# Nanobody substitutions against a multi-ubiquitin domain-containing protein

Target, a multi-ubiquitin domain-containing protein from Alphaproteobacteria (possibly a single domain of it): MGEGLHVFVNRRRFDGAHGILPRMTGESLAALLGVPADNAVVEIATEAGDWREIGMSDIVDLQTGMQVLVTRQFVMGGRGDREAAR

Starting nanobody, numbered sequentially rather than by an antibody scheme: QVQLQESGGGLVQPGGSLRLSCAASGFTSRSVLMRWYRQAPGEEREFVAFIIWRSGSTNYADSVKGRFTISRDNGKNTLYLQMNSLKPEDTAVYFCVATGEDGNESWGQGTQVTVSS

Every structure and binding effect described here is a computed prediction, not a measurement.

## CDR2, CDR1 and the target's E27–L32 stretch

The first variant, F50P/S55G/G100E/G103H, ranked far lower than the starting design. In the binder's CDR2, F50 had rested on the target's G19, S28 and L32, and S55 had hydrogen-bonded to target E27. The CDR3 glycines had only grazed the target. The variant could not be placed reliably. Losing an aromatic ring and a hydroxyl may have been responsible, but the four substitutions were not separated.

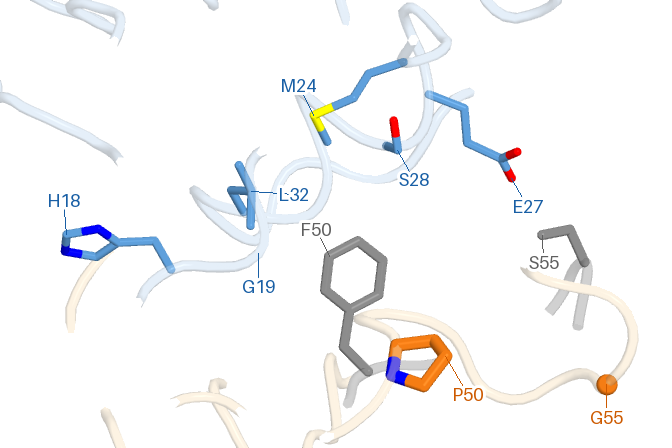
F50P and S55G overlaid on the earlier pose near target G19, E27, S28 and L32, with old side chains gray, new ones orange and target residues blue. Only one of the repeated predictions is pictured each time, with dashes for its possible hydrogen bonds; some don't hold up in repeat predictions, and the text doesn't count them.

L33Q/S55K was predicted to bind far worse than the starting design. The binder's L33, in CDR1, had lain against the target's A31 and L32, a nonpolar patch that suits leucine more than glutamine. Lysine at binder position 55 might have paired with target E27, but no dependable pose emerged, so opposite charges were not enough here.

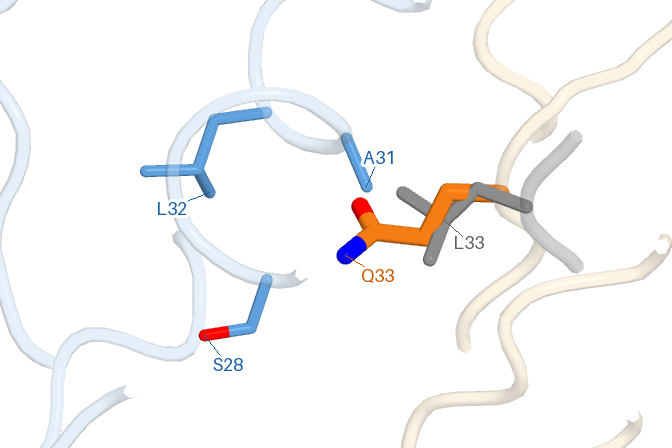
L33Q beside target S28, A31 and L32.

With I52T/D102S, the design came out far behind in the prediction. The binder's I52, in CDR2, had packed against target E27, S28 and A31, whereas threonine hydrogen-bonded to E27. In CDR3, S102 brushed target R72 as the aspartate had, and neighboring E101 lost its packing on target P36. The new hydrogen bond apparently did not make up for the lost packing.

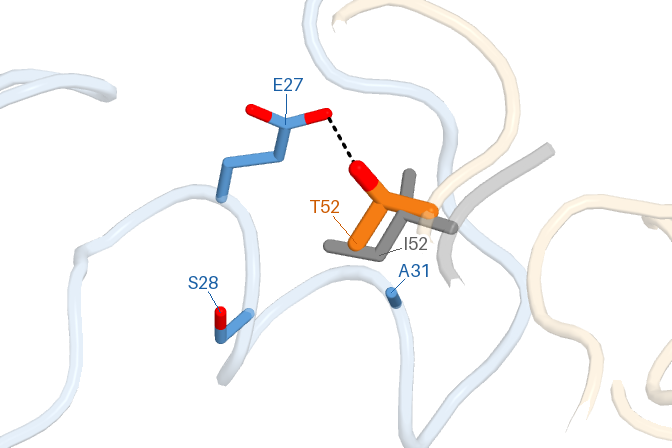
I52T with target E27, S28 and A31.

## CDR3 and its neighbors at the interface

G100H/G103I ranked lower than the starting design. Binder H100 skimmed target G34 much as glycine had, while I103 reached the target's terminal R86 in place of faint contacts with target L33 and R72. Elsewhere, binder R35 gained a hydrogen bond to the backbone of target H18, and binder Y37 settled on target A17. These added contacts did not explain the decline.

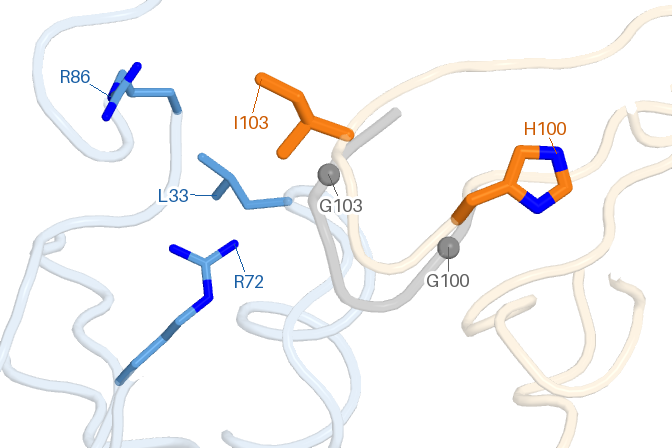
G103I and G100H near target L33, R72 and R86.

F50L/I52F/E101L was predicted to diminish binding greatly. Binder L50 hardly reached target G19, where phenylalanine had also covered S28 and L32, and the larger F52 met target S28 and A31 but not E27. The pose shifted, breaking the salt bridge from binder R54 to target D38 and the hydrogen bond from binder S55 to target E27.

Binder L101 kept both the packing on target P36 and the backbone hydrogen bond to target R72. That pointed toward the rearranged bulk in CDR2 as the likelier problem.

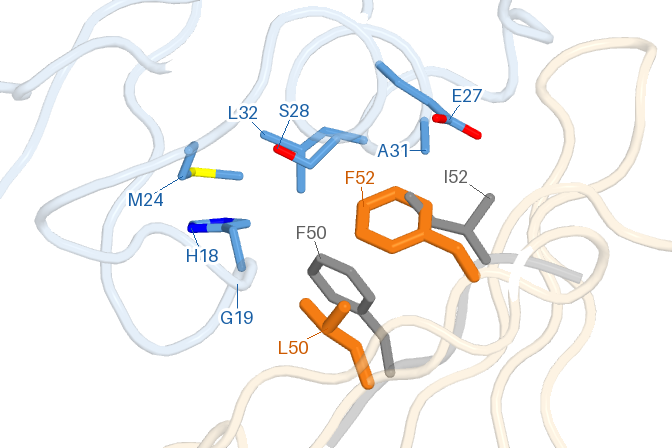
I52F and F50L among target G19, E27, S28, A31 and L32.

## The CDR1 and CDR2 side chains around target A31

L33Y/I52D/S57N/D102N ranked far below the starting design, which remained the best design so far. No trustworthy pose was found. Binder S57 and D102 had been marginal contacts, but L33 and I52 had both leaned on target A31. Plausibly, tyrosine crowded that surface while aspartate brought a negative charge too close to target E27.

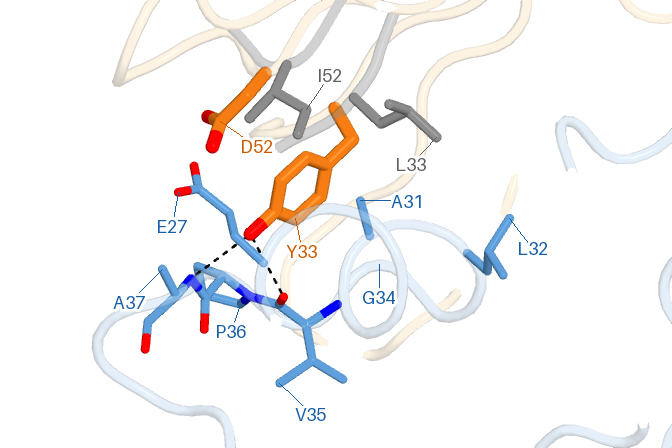
L33Y and I52D near target E27, A31 and L32.

The prediction put V32I/I52W/S57K/D102K far behind, with no settled binding position. The binder's V32, in CDR1, had fitted against target A31, G34 and P36. Enlarging it along with I52 may have overfilled the space around target A31. Lysine at binder position 102 could also have been repelled by target R72.

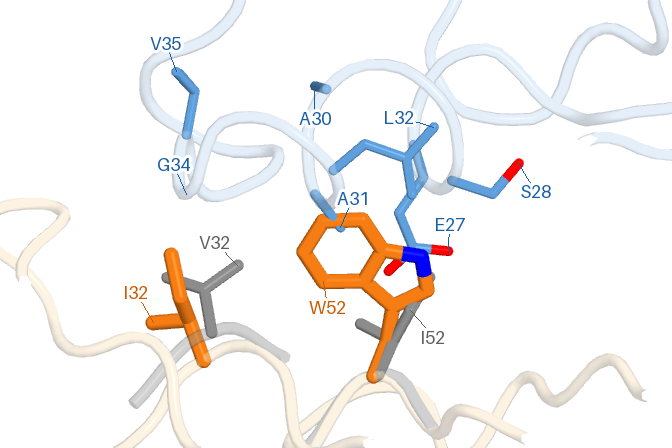
I52W and V32I overlaid on the earlier pose near target E27, S28, A31 and G34.

F50Y/S55K/N59H was predicted to bind much worse. The variant had no reliable pose, so only the old contacts offered clues. Tyrosine added a hydroxyl to a binder ring that had lain against target L32, lysine replaced the serine bonded to target E27, and histidine replaced the CDR2 asparagine resting on target L21. Any of these could have disturbed the fit.

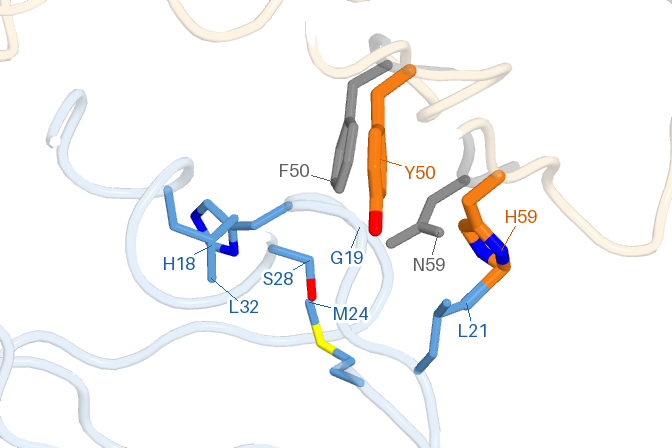
F50Y and N59H near target G19, L21, S28 and L32.

L33F/I52N/G103R also ranked far lower, and its placement was uncertain. Both aliphatic binder residues changed here had packed on target A31, one becoming bulkier and the other polar. Arginine at binder position 103 also introduced a positive charge where glycine had been close to target R72. Each was a plausible liability, and none was isolated.

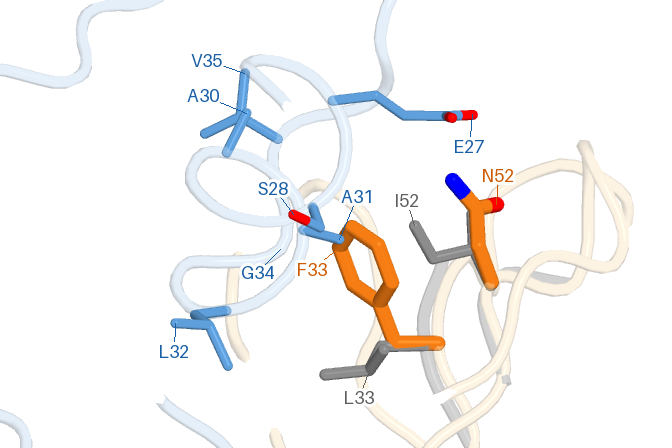
I52N and L33F overlaid on the earlier pose near target E27, S28, A31 and L32.

I52S/R54K/N59L/D102N came out far behind the starting design in the prediction, without a convincing pose. Serine offered little of the nonpolar surface that binder I52 had presented to the target helix. Lysine kept the charge of binder R54, but its shorter reach may not have reproduced the salt bridge to target D38. Whether binder L59 suited target L21 could not be judged.

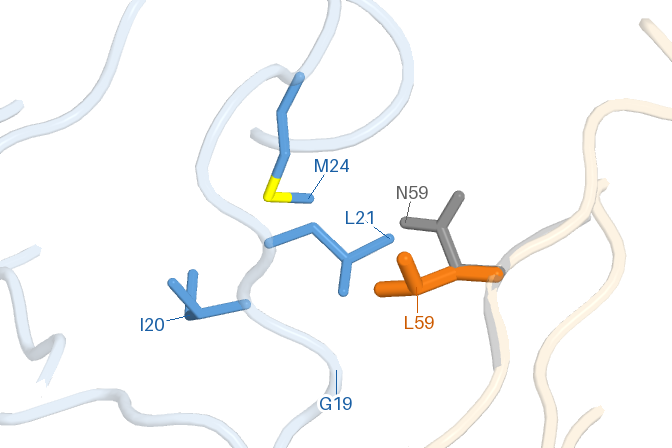
N59L overlaid on the earlier pose near target G19, I20, L21 and M24.

I52V/N104L ranked higher than the starting design and became the best design so far. Binder V52 still packed on target E27 and A31, though no longer on S28. Position 104, in CDR3, made no consistent contact as either asparagine or leucine, so the contacts did not reveal the source of the gain.

Valine has nearly the shape of threonine without the hydroxyl. The contrast with I52T suggested a preference for a compact nonpolar side chain, although each variant carried a second substitution.

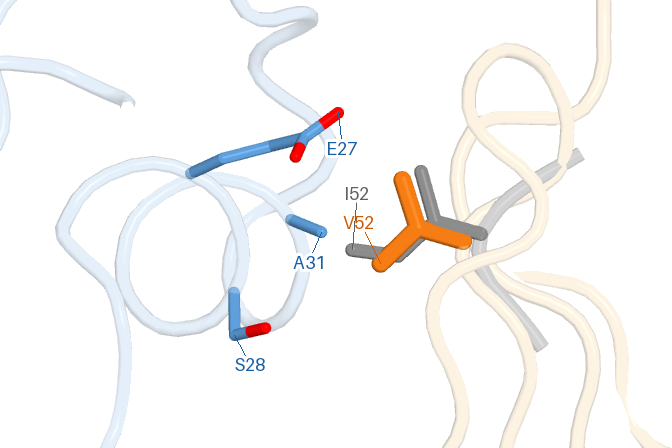
I52V against target E27, S28 and A31.

## CDR3 at target G34, P36 and R72, with CDR2 alongside

Added to the I52V/N104L design, G100D/E101Y/D102L/E105D was predicted to diminish binding. Binder Y101 retained the backbone hydrogen bond to target R72 but lost the packing on P36. Binder D100 and L102 touched the target only lightly, and position 105 stayed out of steady contact. A new hydrogen bond from binder S57 to target E27 was apparently insufficient compensation.

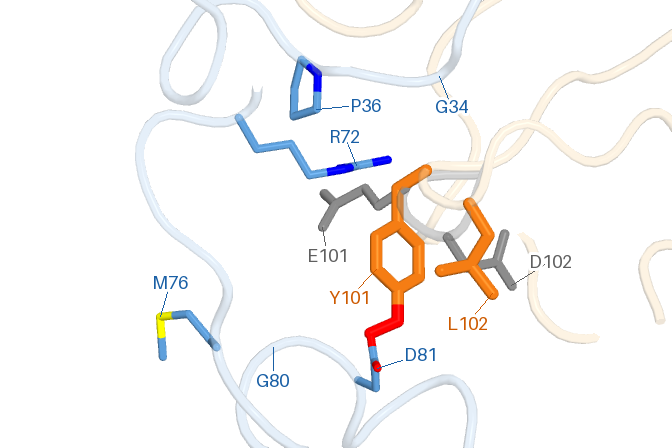
E101Y and D102L near target G34, P36, R72 and M76.

V52Y/G100Y ranked far lower than the best design so far and could not be docked with confidence. Binder V52 had sat against target E27 and A31, while G100 had only skimmed target G34. With phenylalanine and tryptophan at position 52 also appearing in much lower-ranked variants, an aromatic ring there was probably too large, though the second tyrosine may have contributed.

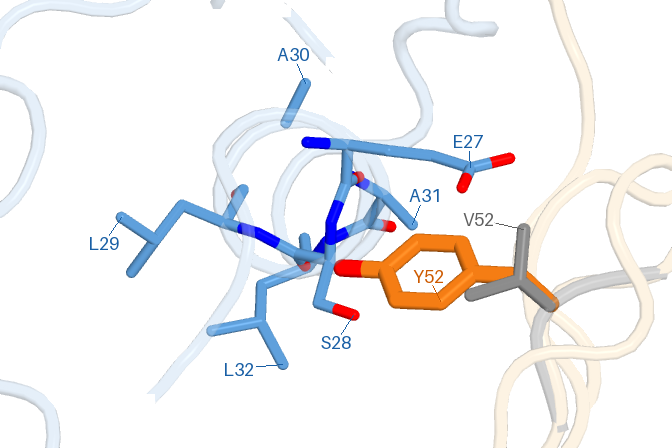
V52Y overlaid on the earlier pose near target E27, S28, A31 and L32.

N59S/G100L/E101R/G103T was predicted to bind far worse, and the model found no dependable arrangement for it. Binder N59 had rested on target L21, and E101 had engaged target P36 and R72. Reversing the charge at position 101 may have set up repulsion with R72. Replacing both glycines could also have restricted the shapes available to CDR3.

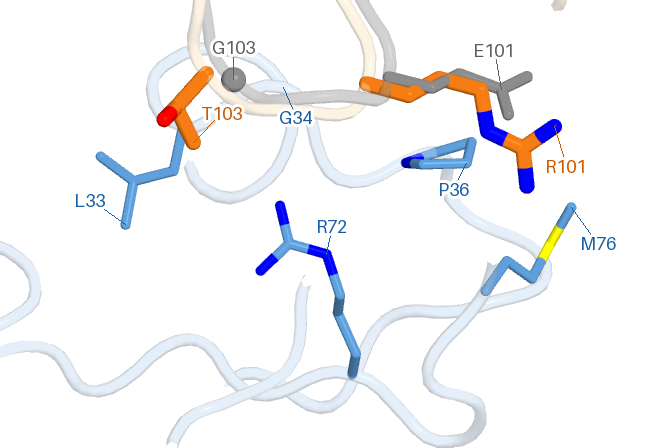
E101R and G103T near target L33, G34, P36 and R72.

L33W/F50Y/G103N fell far behind in the prediction and lacked a credible pose. In the best design so far, binder L33 lay on target A31 and L32, and binder F50 covered target G19, M24 and S28. Tryptophan and tyrosine may have been too bulky or too polar for these sites. The role of binder N103, replacing a lightly engaged glycine, was unresolved.

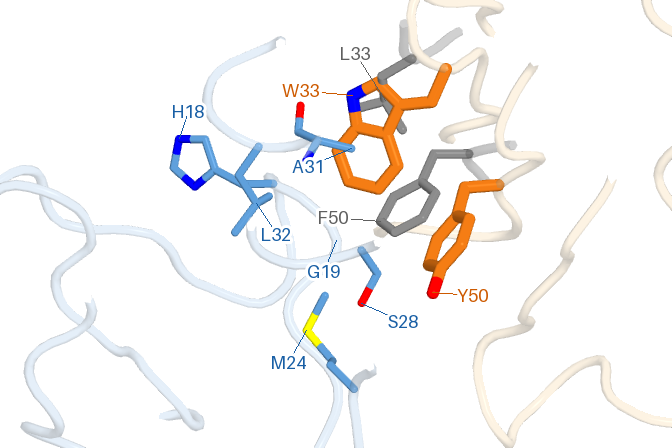
F50Y and L33W near target G19, M24, S28, A31 and L32.

N59G/G100D/E101Y was predicted to boost binding over I52V/N104L and was carried forward as the best design so far. Binder G59 largely let go of target L21, while binder F50 gained packing on L21 and lost it on G19. Binder V52 exchanged target E27 for S28. In CDR3, D100 only grazed target G34, and Y101 kept both the P36 packing and the backbone bond to R72.

The same G100D/E101Y pair had ranked lower when accompanied by D102L/E105D, so its effect depended on context or was outweighed. Removing the side chain at binder position 59 may have let CDR2 settle differently, but N59G was never tested alone.

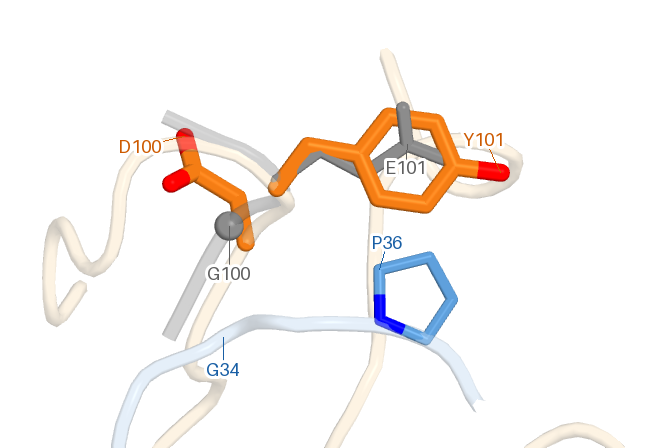
E101Y and G100D beside target G34 and P36.

## The contacts at target L21, P36 and R72

V52I/G59N/Y101R ranked far lower than the best design so far. The restored binder I52 met target E27 and A31 instead of S28, and N59 returned to target L21 as F50 left it. In the binder's framework, F47 exchanged target A17 for L21, and Y37 gained packing and a backbone hydrogen bond at target H18.

Binder R101 held the backbone bond to target R72 but lost P36. Charge repulsion fitted both variants with arginine here, although the two reversions could also account for this drop.

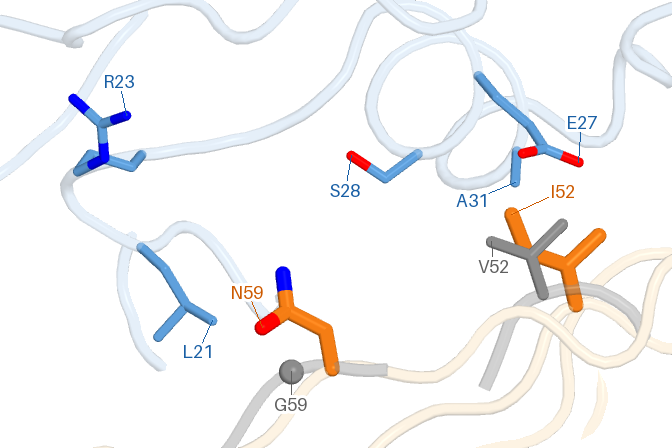
V52I and G59N near target L21, E27, S28 and A31.

R30S/S31I/Y101D/D102L came out ahead in the prediction and became the best design so far. Binder positions 30 and 31, in CDR1, made no steady contact before or after. Binder D101 gave up packing on target P36 but preserved the backbone bond to R72, and L102 brushed target G34 and R72.

No new firm contact explained the gain. Removing an arginine and shifting a negative charge along CDR3 may have helped electrostatically. D102L had also appeared in a lower-ranked variant, so it could not be credited by itself.

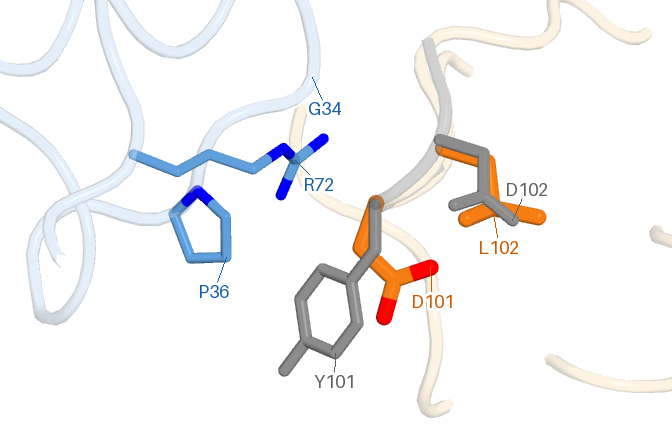
Y101D and D102L near target G34, P36 and R72.

V32H/L33A/D101Q/L102W was predicted to bind far worse than that design, with no reliable pose. Histidine put a polar ring where binder V32 had fitted target A31, G34 and P36, and alanine removed most of the side chain that had met target A31 and L32. Disrupted CDR1 packing was a reasonable explanation, though losing the charge at binder position 101 or enlarging 102 could also have mattered.

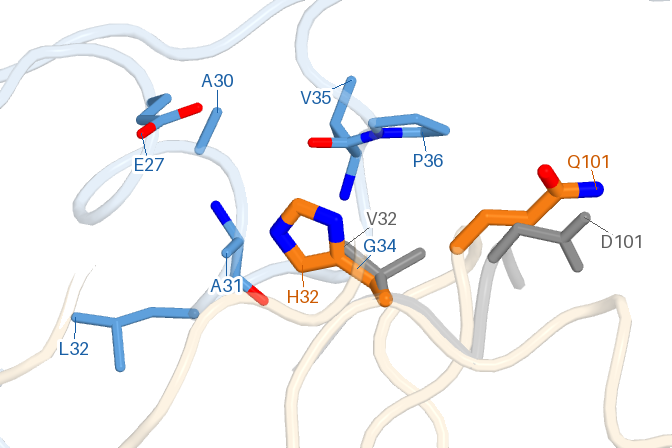
V32H and D101Q overlaid on the earlier pose near target A31, L32, G34 and P36.

## The interface as a whole

The best design overall carried R30S/S31I/I52V/N59G/G100D/E101D/D102L/N104L relative to the start. It ranked far higher than the starting nanobody and had a confidently predicted interface.

Final sequence: QVQLQESGGGLVQPGGSLRLSCAASGFTSSIVLMRWYRQAPGEEREFVAFIVWRSGSTGYADSVKGRFTISRDNGKNTLYLQMNSLKPEDTAVYFCVATDDLGLESWGQGTQVTVSS

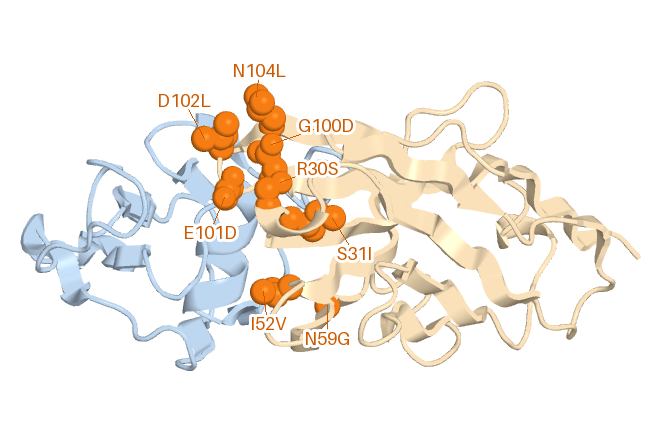
The final complex, with the target pale blue, the binder pale orange and side chains that differ from the start as orange spheres.

The predictions favored close nonpolar packing around the target's S28–P36 stretch. Binder V32 and L33 supplied aliphatic surfaces for target A31, L32, G34 and P36, while F50 laid an aromatic ring across target L21, M24 and S28. Every variant that changed one of these three ranked far lower, though always with other substitutions. At binder position 52, facing target S28 and A31, a small branched hydrophobe was favored.

Polar contacts bordered this core: binder R54 paired with target D38, and binder S55 hydrogen-bonded to target E27. Binder R35 and Y37 bonded to the backbone of target H18 and A17, respectively, and F47 covered target A17 and G19. Binder position 101 kept its backbone bond to target R72 with several different side chains, and the top design had aspartate there, with glycine at 59.

The predictions argued against aromatic or polar residues at binder position 52, lysine at 55, arginine at 101, and replacing V32, L33 or F50. They also gave little reason to chase extra hydrogen bonds, since several variants gained one and still ranked lower.